Swapping side chains on a minibinder for an NlpC/P60 protein

A tryptophan sits on a loop of our target, an NlpC/P60 family protein from Solirubrobacterales, and a 77-residue minibinder gathers a cluster of side chains around it. Every structure and binding effect described here is computed, not measured.

Target sequence: MRTTNGVRAKRYKGTTVDGRTAYFARVPLAAPAQVQNAVIAANKIVGKPYKWGGGHARVEDSGYDCSGTVSYALIGAQLLDAPLSSYEFDDAWKTGEAGTGQWMTVYGNDSHAFAIIAGLRLDTSAAYDKGGLKGPQWRPNNRKDADDFVATHPAGL

Starting binder: SITAEDVKEFLKELGIPPGHYEDLIIFVLALTTVEEAEKMEKEFLDNLKEYGMDTPENLKILEAGFAKKKADVEANQ

This is the structural model for those sequences.
């Protein structure tokens, strides 16, 4: 996936407020405000534990599942009103459009969801991320199996 | 040994929705010690309780599934 305008969310290692090691993303200041807000929101939950069902019954949760993580970033960006399941982005995301976006792409299928935001992967799965942490995390690369997912993006992004 | 399809059937039997399967299959397959498996069994139990899914039948399924996984990891140590 190409970065837009040569600007990327750059990953860096840091510590969460409760002392856990996590990878954060520097906010891409040349990006649209909604993209910046998605990165800011995701940074609040990276390093939290994976929790199936996490982020769905309550947006602020103690842990997050795959689609809860993606939804949290989109809700924080005001691109989504309520959490969606991994298979719902292609037909229940009212402001979503088919295909990859310039700045943001959500990848969903029946069993998983992740996102690429400003060139950086937001994913609870360490698939294709050797040595990567489990749970919500910024990761350096897209997945080799991205074609097994349905791509959607917010309109204009 | 325990396969991804074995884990998928275990999750289905517990009534866990498919949207969680990639993460949970990867997590279960990545277990290499009995201690890790016991910790994950506790995490599954806590999640089942939170969603009111800790029925007597599900507790039996959970115990049997993790007993099989614990035996598998022990045989490969």
């Amino acid at each position: 996936m190409r970065t837009t305008n040569g600007v990327r969310a750059k990953r860096y290692k840091g510590t969460t407020v409760d002392g856990r090691t996590a990878y954060f993303a520097r906010v891409p200041l040349a990006a649209p405000a909604q993209v910046q807000n998605a990165v800011i929101a995701a940074n609040k939950i990276v390093g939290k534990p994976y929790k199936w069902g996490g982020g769905h019954a309550r947006v602020e949760d103690s842990g997050y599942d795959c689609s809860g993580t993606v939804s949290y970033a989109l809700i924080g960006a005001q691109l989504l009103d309520a959490p969606l399941s991994s298979y719902e982005f292609d037909d229940a995301w009212k402001t979503g459009e088919a295909g990859t976006g310039q700045w943001m792409t959500v990848y969903g299928n029946d069993s998983h969801a992740f996102a690429i935001i400003a060139g950086l992967r937001l994913d609870t799965s360490a698939a294709y991320d050797k040595g990567g942490l489990k749970g919500p995390q910024w990761r350096p690369n897209n997945r080799k199996d991205a074609d097994d997912f349905v791509a959607t993006h917010p309109a204009g992004l | 040994s325990i396969t991804a399809e074995d884990v998928k059937e275990f999750l289905k039997e517990l009534g866990i929705p498919p949207g969680h399967y990639e993460d949970l299959i990867i997590f279960v397959l990545a277990l290499t010690t009995v201690e890790e498996a016991e910790k994950m069994e506790k995490e599954f139990l806590d999640n089942l309780k939170e969603y009111g899914m800790d029925t007597p039948e599900n507790l039996k399924i959970l115990e049997a599934g993790f007993a099989k996984k614990k035996a598998d990891v022990e045989a490969n140590q």

That tryptophan is W52. The binder's third helix lies against it, while its second helix also reaches target Y50, H112 and S125. Each step alters the incumbent, the best design so far, and its swaps are dropped unless the prediction improves. Swapped residues always belong to the binder.

Q: D23, in helix 2, rests against target Y50 and hydrogen-bonds to H112, T124 and the S125 backbone. Is the D23->E variant predicted to bind more strongly?

A: No, it's predicted to be weaker, and its placement becomes uncertain. The charge is unchanged, so the extra carbon probably pushes the carboxylate past its partners.

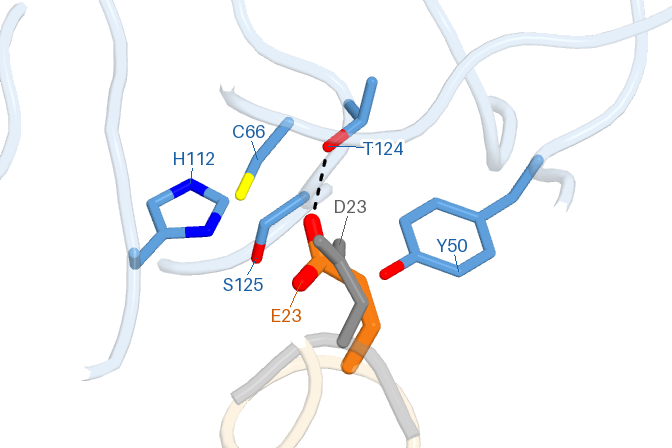
D23->E, with the old side chain gray, the new one orange, and target residues, including Y50, H112, T124 and S125, blue. These views use one predicted model apiece and draw its polar contacts as dashes; the text goes by what most predictions agree on, which may be fewer bonds.

Q: Next door, E22 makes a backbone hydrogen bond with target S111, leans on H112, hydrogen-bonds to S125 and forms a salt bridge with R143. Does E22->D push the modelled affinity up or down?

A: Neither direction, it seems. Aspartate loses the S111 bond but keeps the other partners, which apparently suffices.

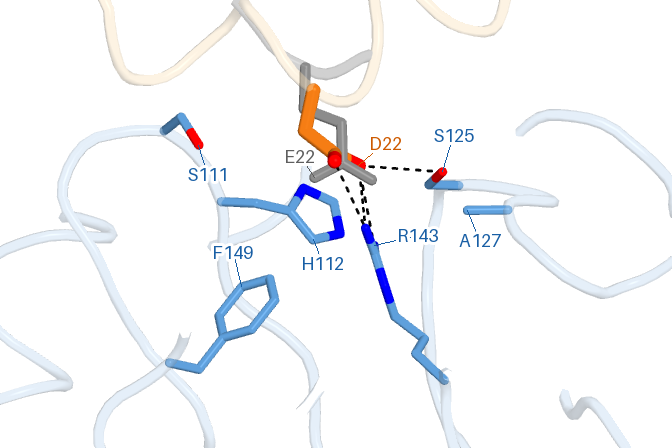
E22->D beside target S111, H112, S125 and R143.

Q: Early in helix 2, P18 grazes target D110 and S111, while G19 bonds to D110 backbone to backbone. What are P18->K and G19->S likely to do to predicted binding?

A: Likely enhance it, and both carry forward. K18 forms a salt bridge with target D110, and S19 keeps the backbone bond. The charge pairing may help, but neither swap is tested alone.

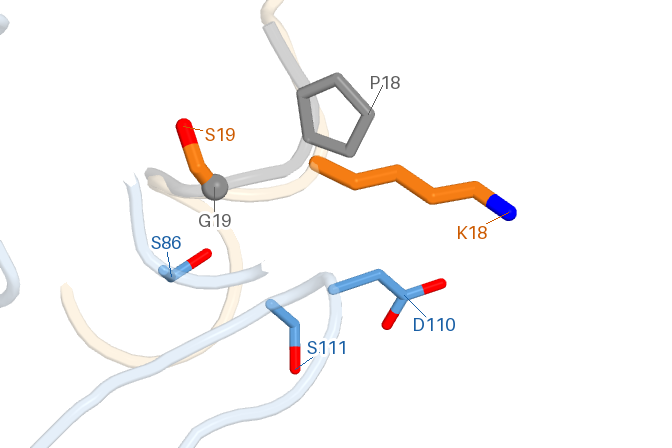
P18->K and G19->S near target S86, D110 and S111.

Q: D23 hydrogen-bonds to target H112, T124 and S125, and its neighbour L24 touches target W52. Is the variant with D23->Q and L24->F a stronger binder?

A: No, it's predicted to be far weaker, with no dependable bound arrangement. A longer, neutral amide could disrupt the hydrogen bonds, and the larger ring could crowd W52.

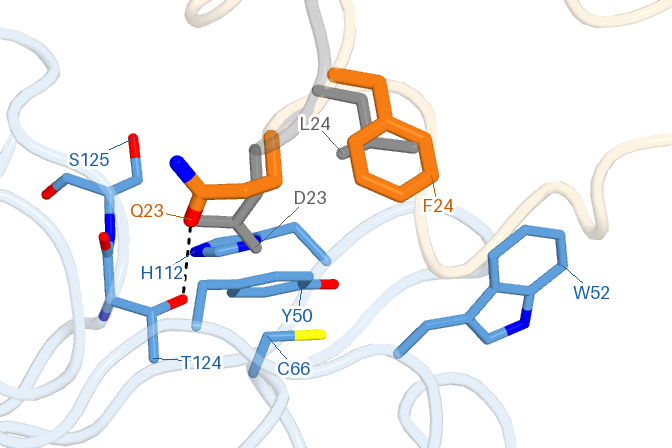
D23->Q and L24->F among target Y50, W52, H112 and T124.

Q: D23 also nestles against target Y50 and T124 as it makes those bonds. Does D23->S push the computed affinity up or down?

A: Down, a long way, and the binder finds no clear seat. Serine probably lacks both the reach and the charge that this polar cluster favors.

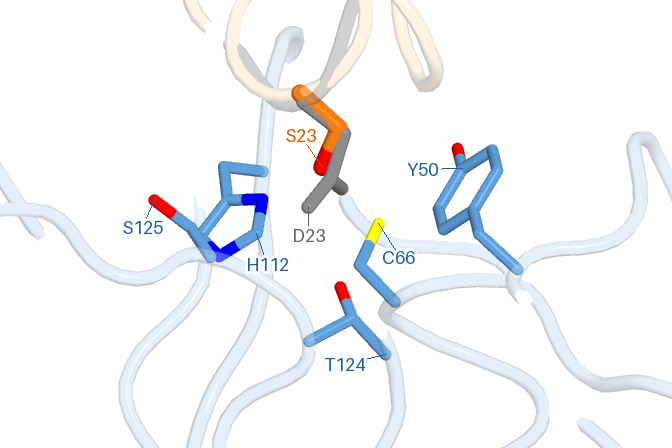
D23->S with target Y50, H112, T124 and S125.

Q: F27, in helix 2, lies against target Y50 and K134. The binder's E50, in helix 3, currently just brushes target K51. What are F27->E and E50->D expected to do to binding?

A: Likely diminish it greatly. The new contacts are too uncertain to read. Replacing an aromatic surface with a charge is a plausible cause, though the shortened acid may contribute.

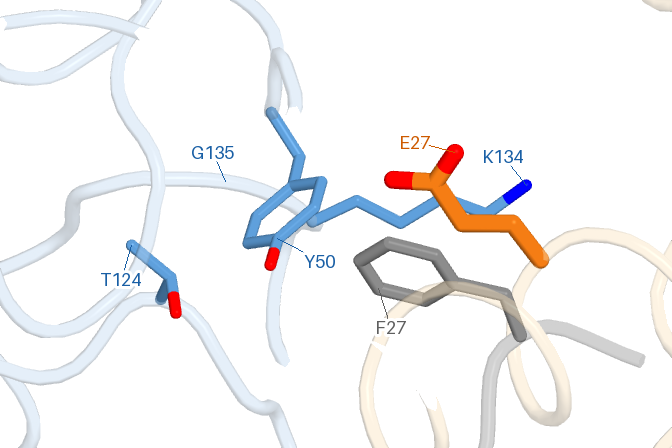
F27->E near target Y50, T124, K134 and G135.

Q: S19 bonds to the backbone of target D110, and L48, in helix 3, presses on target W52. Do S19->T and L48->Q make a stronger binder?

A: No, the prediction is much weaker, without a reliable position on the target. Branched threonine may strain the helix, while glutamine puts a polar group where leucine offers W52 a greasy surface.

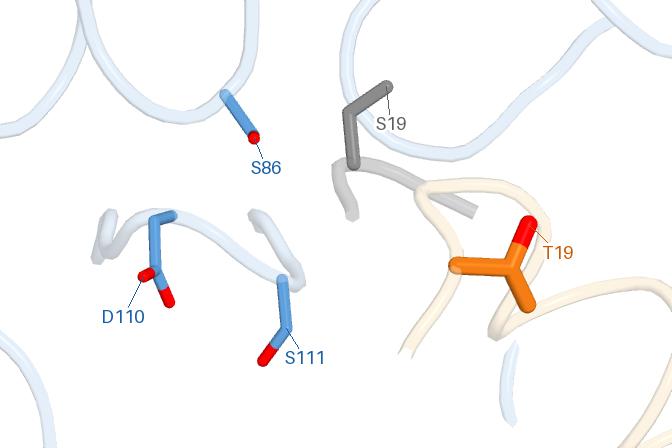
S19->T, with the variant overlaid on the incumbent's pose, near target S86, D110 and S111.

Q: In helix 3, M40 skims target K134 and F44 contacts target W52. Do M40->S and F44->Y move the predicted affinity up or down?

A: Sharply down, leaving no trustworthy complex to inspect. Shrinking methionine might loosen the binder's own core, or the tyrosine hydroxyl might fit poorly.

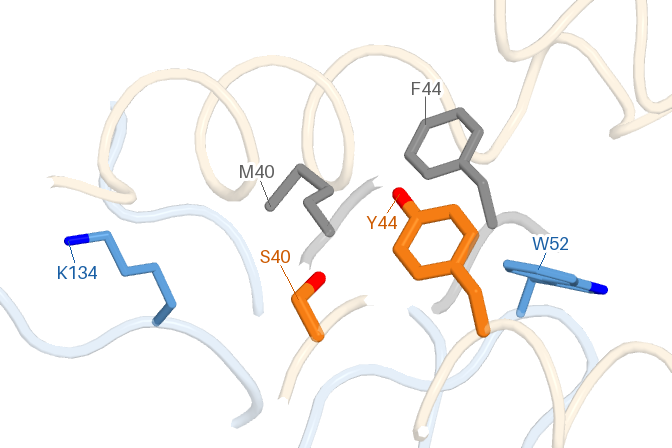
M40->S and F44->Y with target W52 and K134.

Q: H20, in helix 2, hydrogen-bonds to target Y50 and sits against W52 and D65. What's H20->N likely to do to modelled binding?

A: Likely enhance it greatly, making this the new incumbent. N20 keeps the Y50 bond and W52 contact, and now hydrogen-bonds to D65. Its compact amide seems better placed than the ring to donate to that acid. Elsewhere, binder L24 meets target Y50 and binder E50 pairs with target K51, while binder K18 loses its salt bridge.

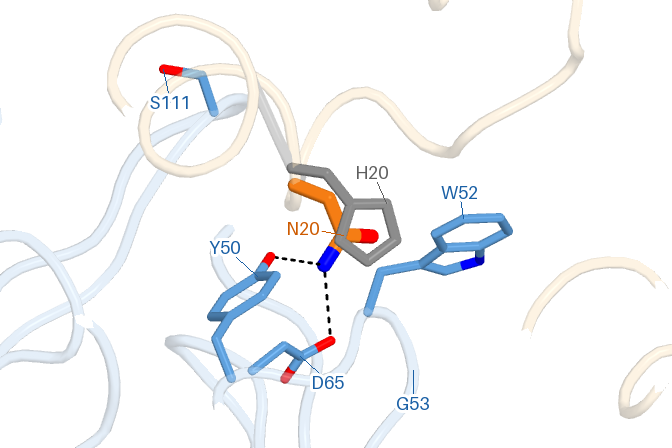
H20->N among target Y50, W52 and D65.

Q: S19 holds the backbone of target D110, while E22 engages target S111, H112, S125 and R143. Is the variant with S19->D and E22->Y a stronger binder?

A: No, it's computed to be far weaker, and where it sits is unclear. Tyrosine cannot replace the salt bridge to R143, and the new aspartate may repel D110.

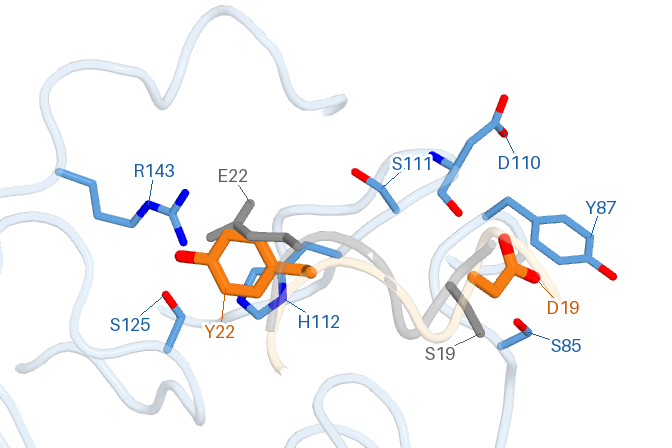
S19->D and E22->Y, overlaid on the incumbent's pose, near target D110, H112 and R143.

Q: E22 has those same partners, and the binder's Y51, in helix 3, touches target W52 and G53 and hydrogen-bonds to the W52 backbone. Do E22->D and Y51->F push the expected affinity up or down?

A: Down. D22 keeps the R143 bridge but loses the S125 bond, and F51 stays in contact without its hydrogen bond. Binder D23 also ends up near the like-charged target D123. E22->D alone is tolerated in the starting design, so the phenylalanine or the combination may be responsible.

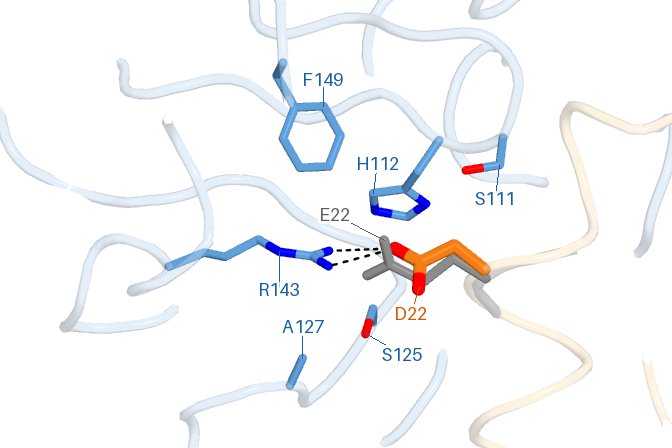
E22->D with target S111, H112, S125 and R143.

Q: I26, in helix 2, only just reaches target S125 and A127. What's I26->E likely to do to computed binding?

A: Likely enhance it, and the swap joins the incumbent. E26 settles against S125, hydrogen-bonding to it and to the target's A126 backbone. This loop apparently offers polar groups that isoleucine cannot use.

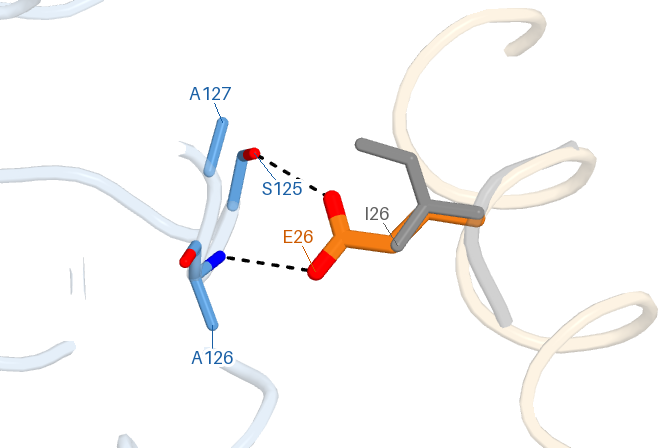
I26->E beside target S125, A126 and A127.

Q: M53, in a binder loop, rests on target W52. Is the M53->H variant a stronger binder?

A: No, it's predicted to bind about as well, so methionine stays. Histidine makes no lasting target contact, suggesting that this position contributes little.

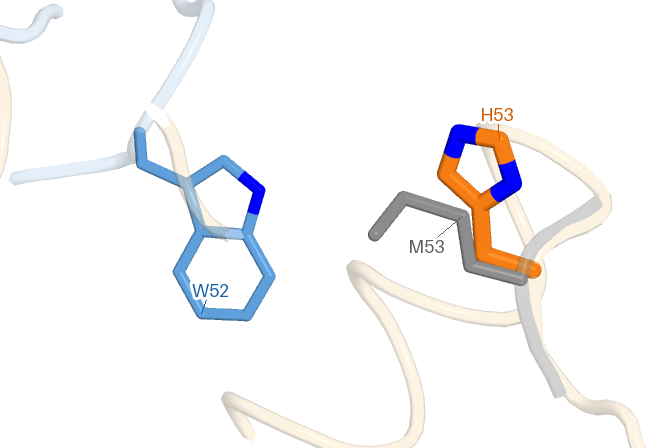
M53->H next to target W52.

Q: E26 hydrogen-bonds to target S125 and A126, and binder Y51 to the target's W52 backbone. Do E26->I and Y51->K send the modelled affinity up or down?

A: Down. Isoleucine returns to a glancing contact, while the lysine still touches W52 and bonds to its backbone. Undoing the gain at position 26 is the simplest explanation, though lysine may carry its own cost.

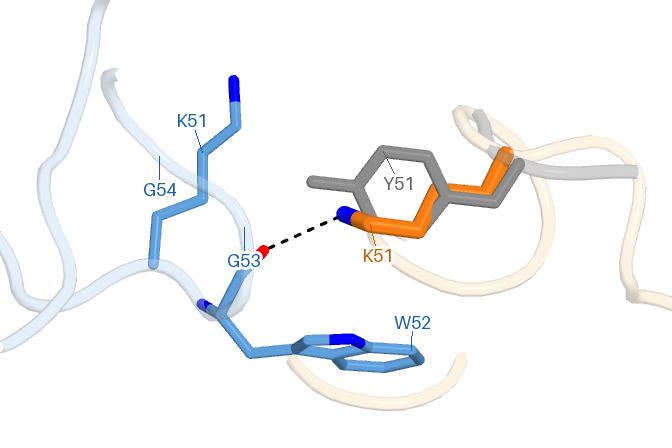
Binder Y51->K near target K51, W52, G53 and G54.

Q: L24 leans on target Y50, and L48 on target W52. What are L24->K and L48->A likely to do to predicted binding?

A: Likely diminish it severely. K24 touches both rings, but A48 scarcely reaches W52. Partly burying a charge and stripping away hydrophobic cover could each be costly.

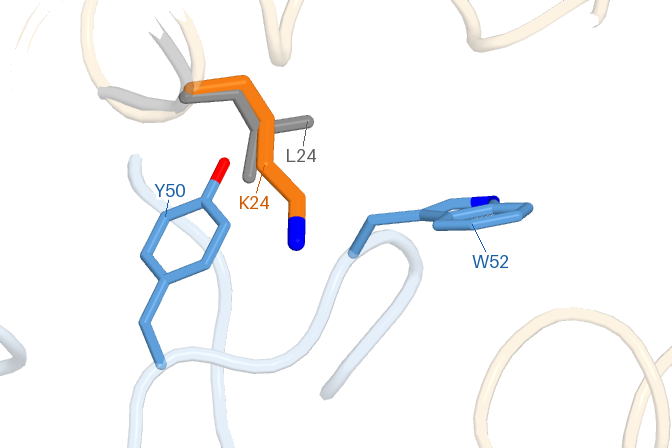
L24->K with target Y50 and W52.

Q: Binder Y51 lies against target W52 and bonds to its backbone. Is the Y51->M variant a stronger binder?

A: No, it's expected to bind about as well, and tyrosine remains. Methionine keeps the W52 contact without the hydrogen bond, so that bond appears dispensable.

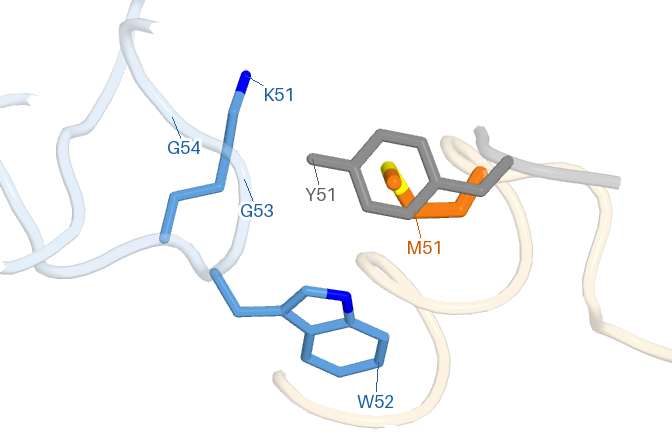
Binder Y51->M beside target K51, W52, G53 and G54.

Q: Binder E50 forms salt bridges with target K51 and R58, while binder Y51 holds target W52. Do E50->L and Y51->M push the predicted affinity up or down?

A: Far down. Leucine loses the bridges, methionine still touches W52, and binder S19 gains a hydrogen bond to target S86. Since Y51->M alone changes little, E50->L is implicated, at least in this pairing. Lost charge attraction is a likely reason, although the K51 bridge lapses in earlier steps without evident harm.

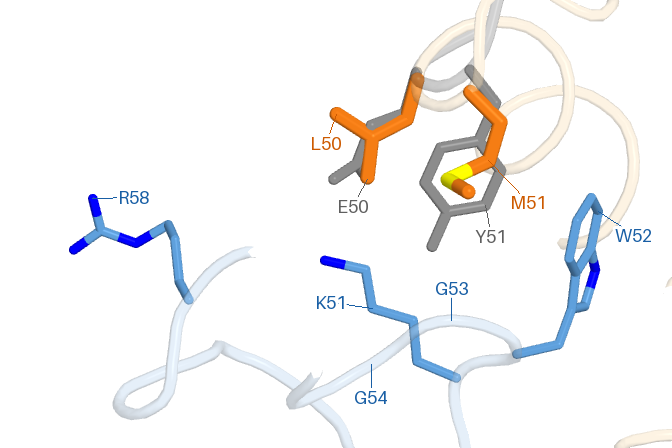
Binder E50->L and Y51->M near target K51, W52 and R58.

The best design carries P18->K, G19->S, H20->N and I26->E. It is predicted to bind far better than the starting design, with a confidently modelled interface.

Final binder: SITAEDVKEFLKELGIPKSNYEDLIEFVLALTTVEEAEKMEKEFLDNLKEYGMDTPENLKILEAGFAKKKADVEANQ

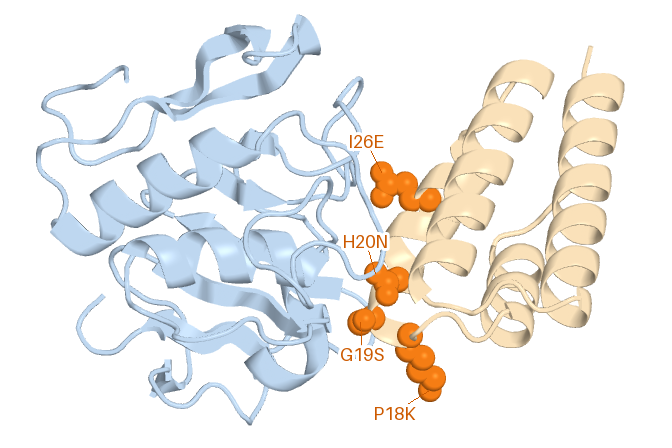
The whole final complex, with the target pale blue, the binder pale orange, and side chains that differ from the start as orange spheres.

For this target, the predictions favor closely fitted polar side chains along binder helix 2. Asparagine at 20 bonds to target Y50 and D65, and aspartate at 23 to H112, T124 and S125. An acid at 22 pairs with target R143, and glutamate at 26 reaches S125 and A126. Binder K18 and S19 help as a pair, although the lysine's salt bridge does not persist.

Around target Y50 and W52, the predictions favor keeping the binder's hydrophobic L24, F27 and L48, with an acid at 50 facing target K51 and R58, though that evidence comes from paired swaps. Binder position 51 accepts tyrosine or methionine, and 53 accepts methionine or histidine. They argue against lengthening or neutralizing D23 and, less directly, against removing the acids at 22 and 50 or putting small or polar residues at 24, 27 and 48.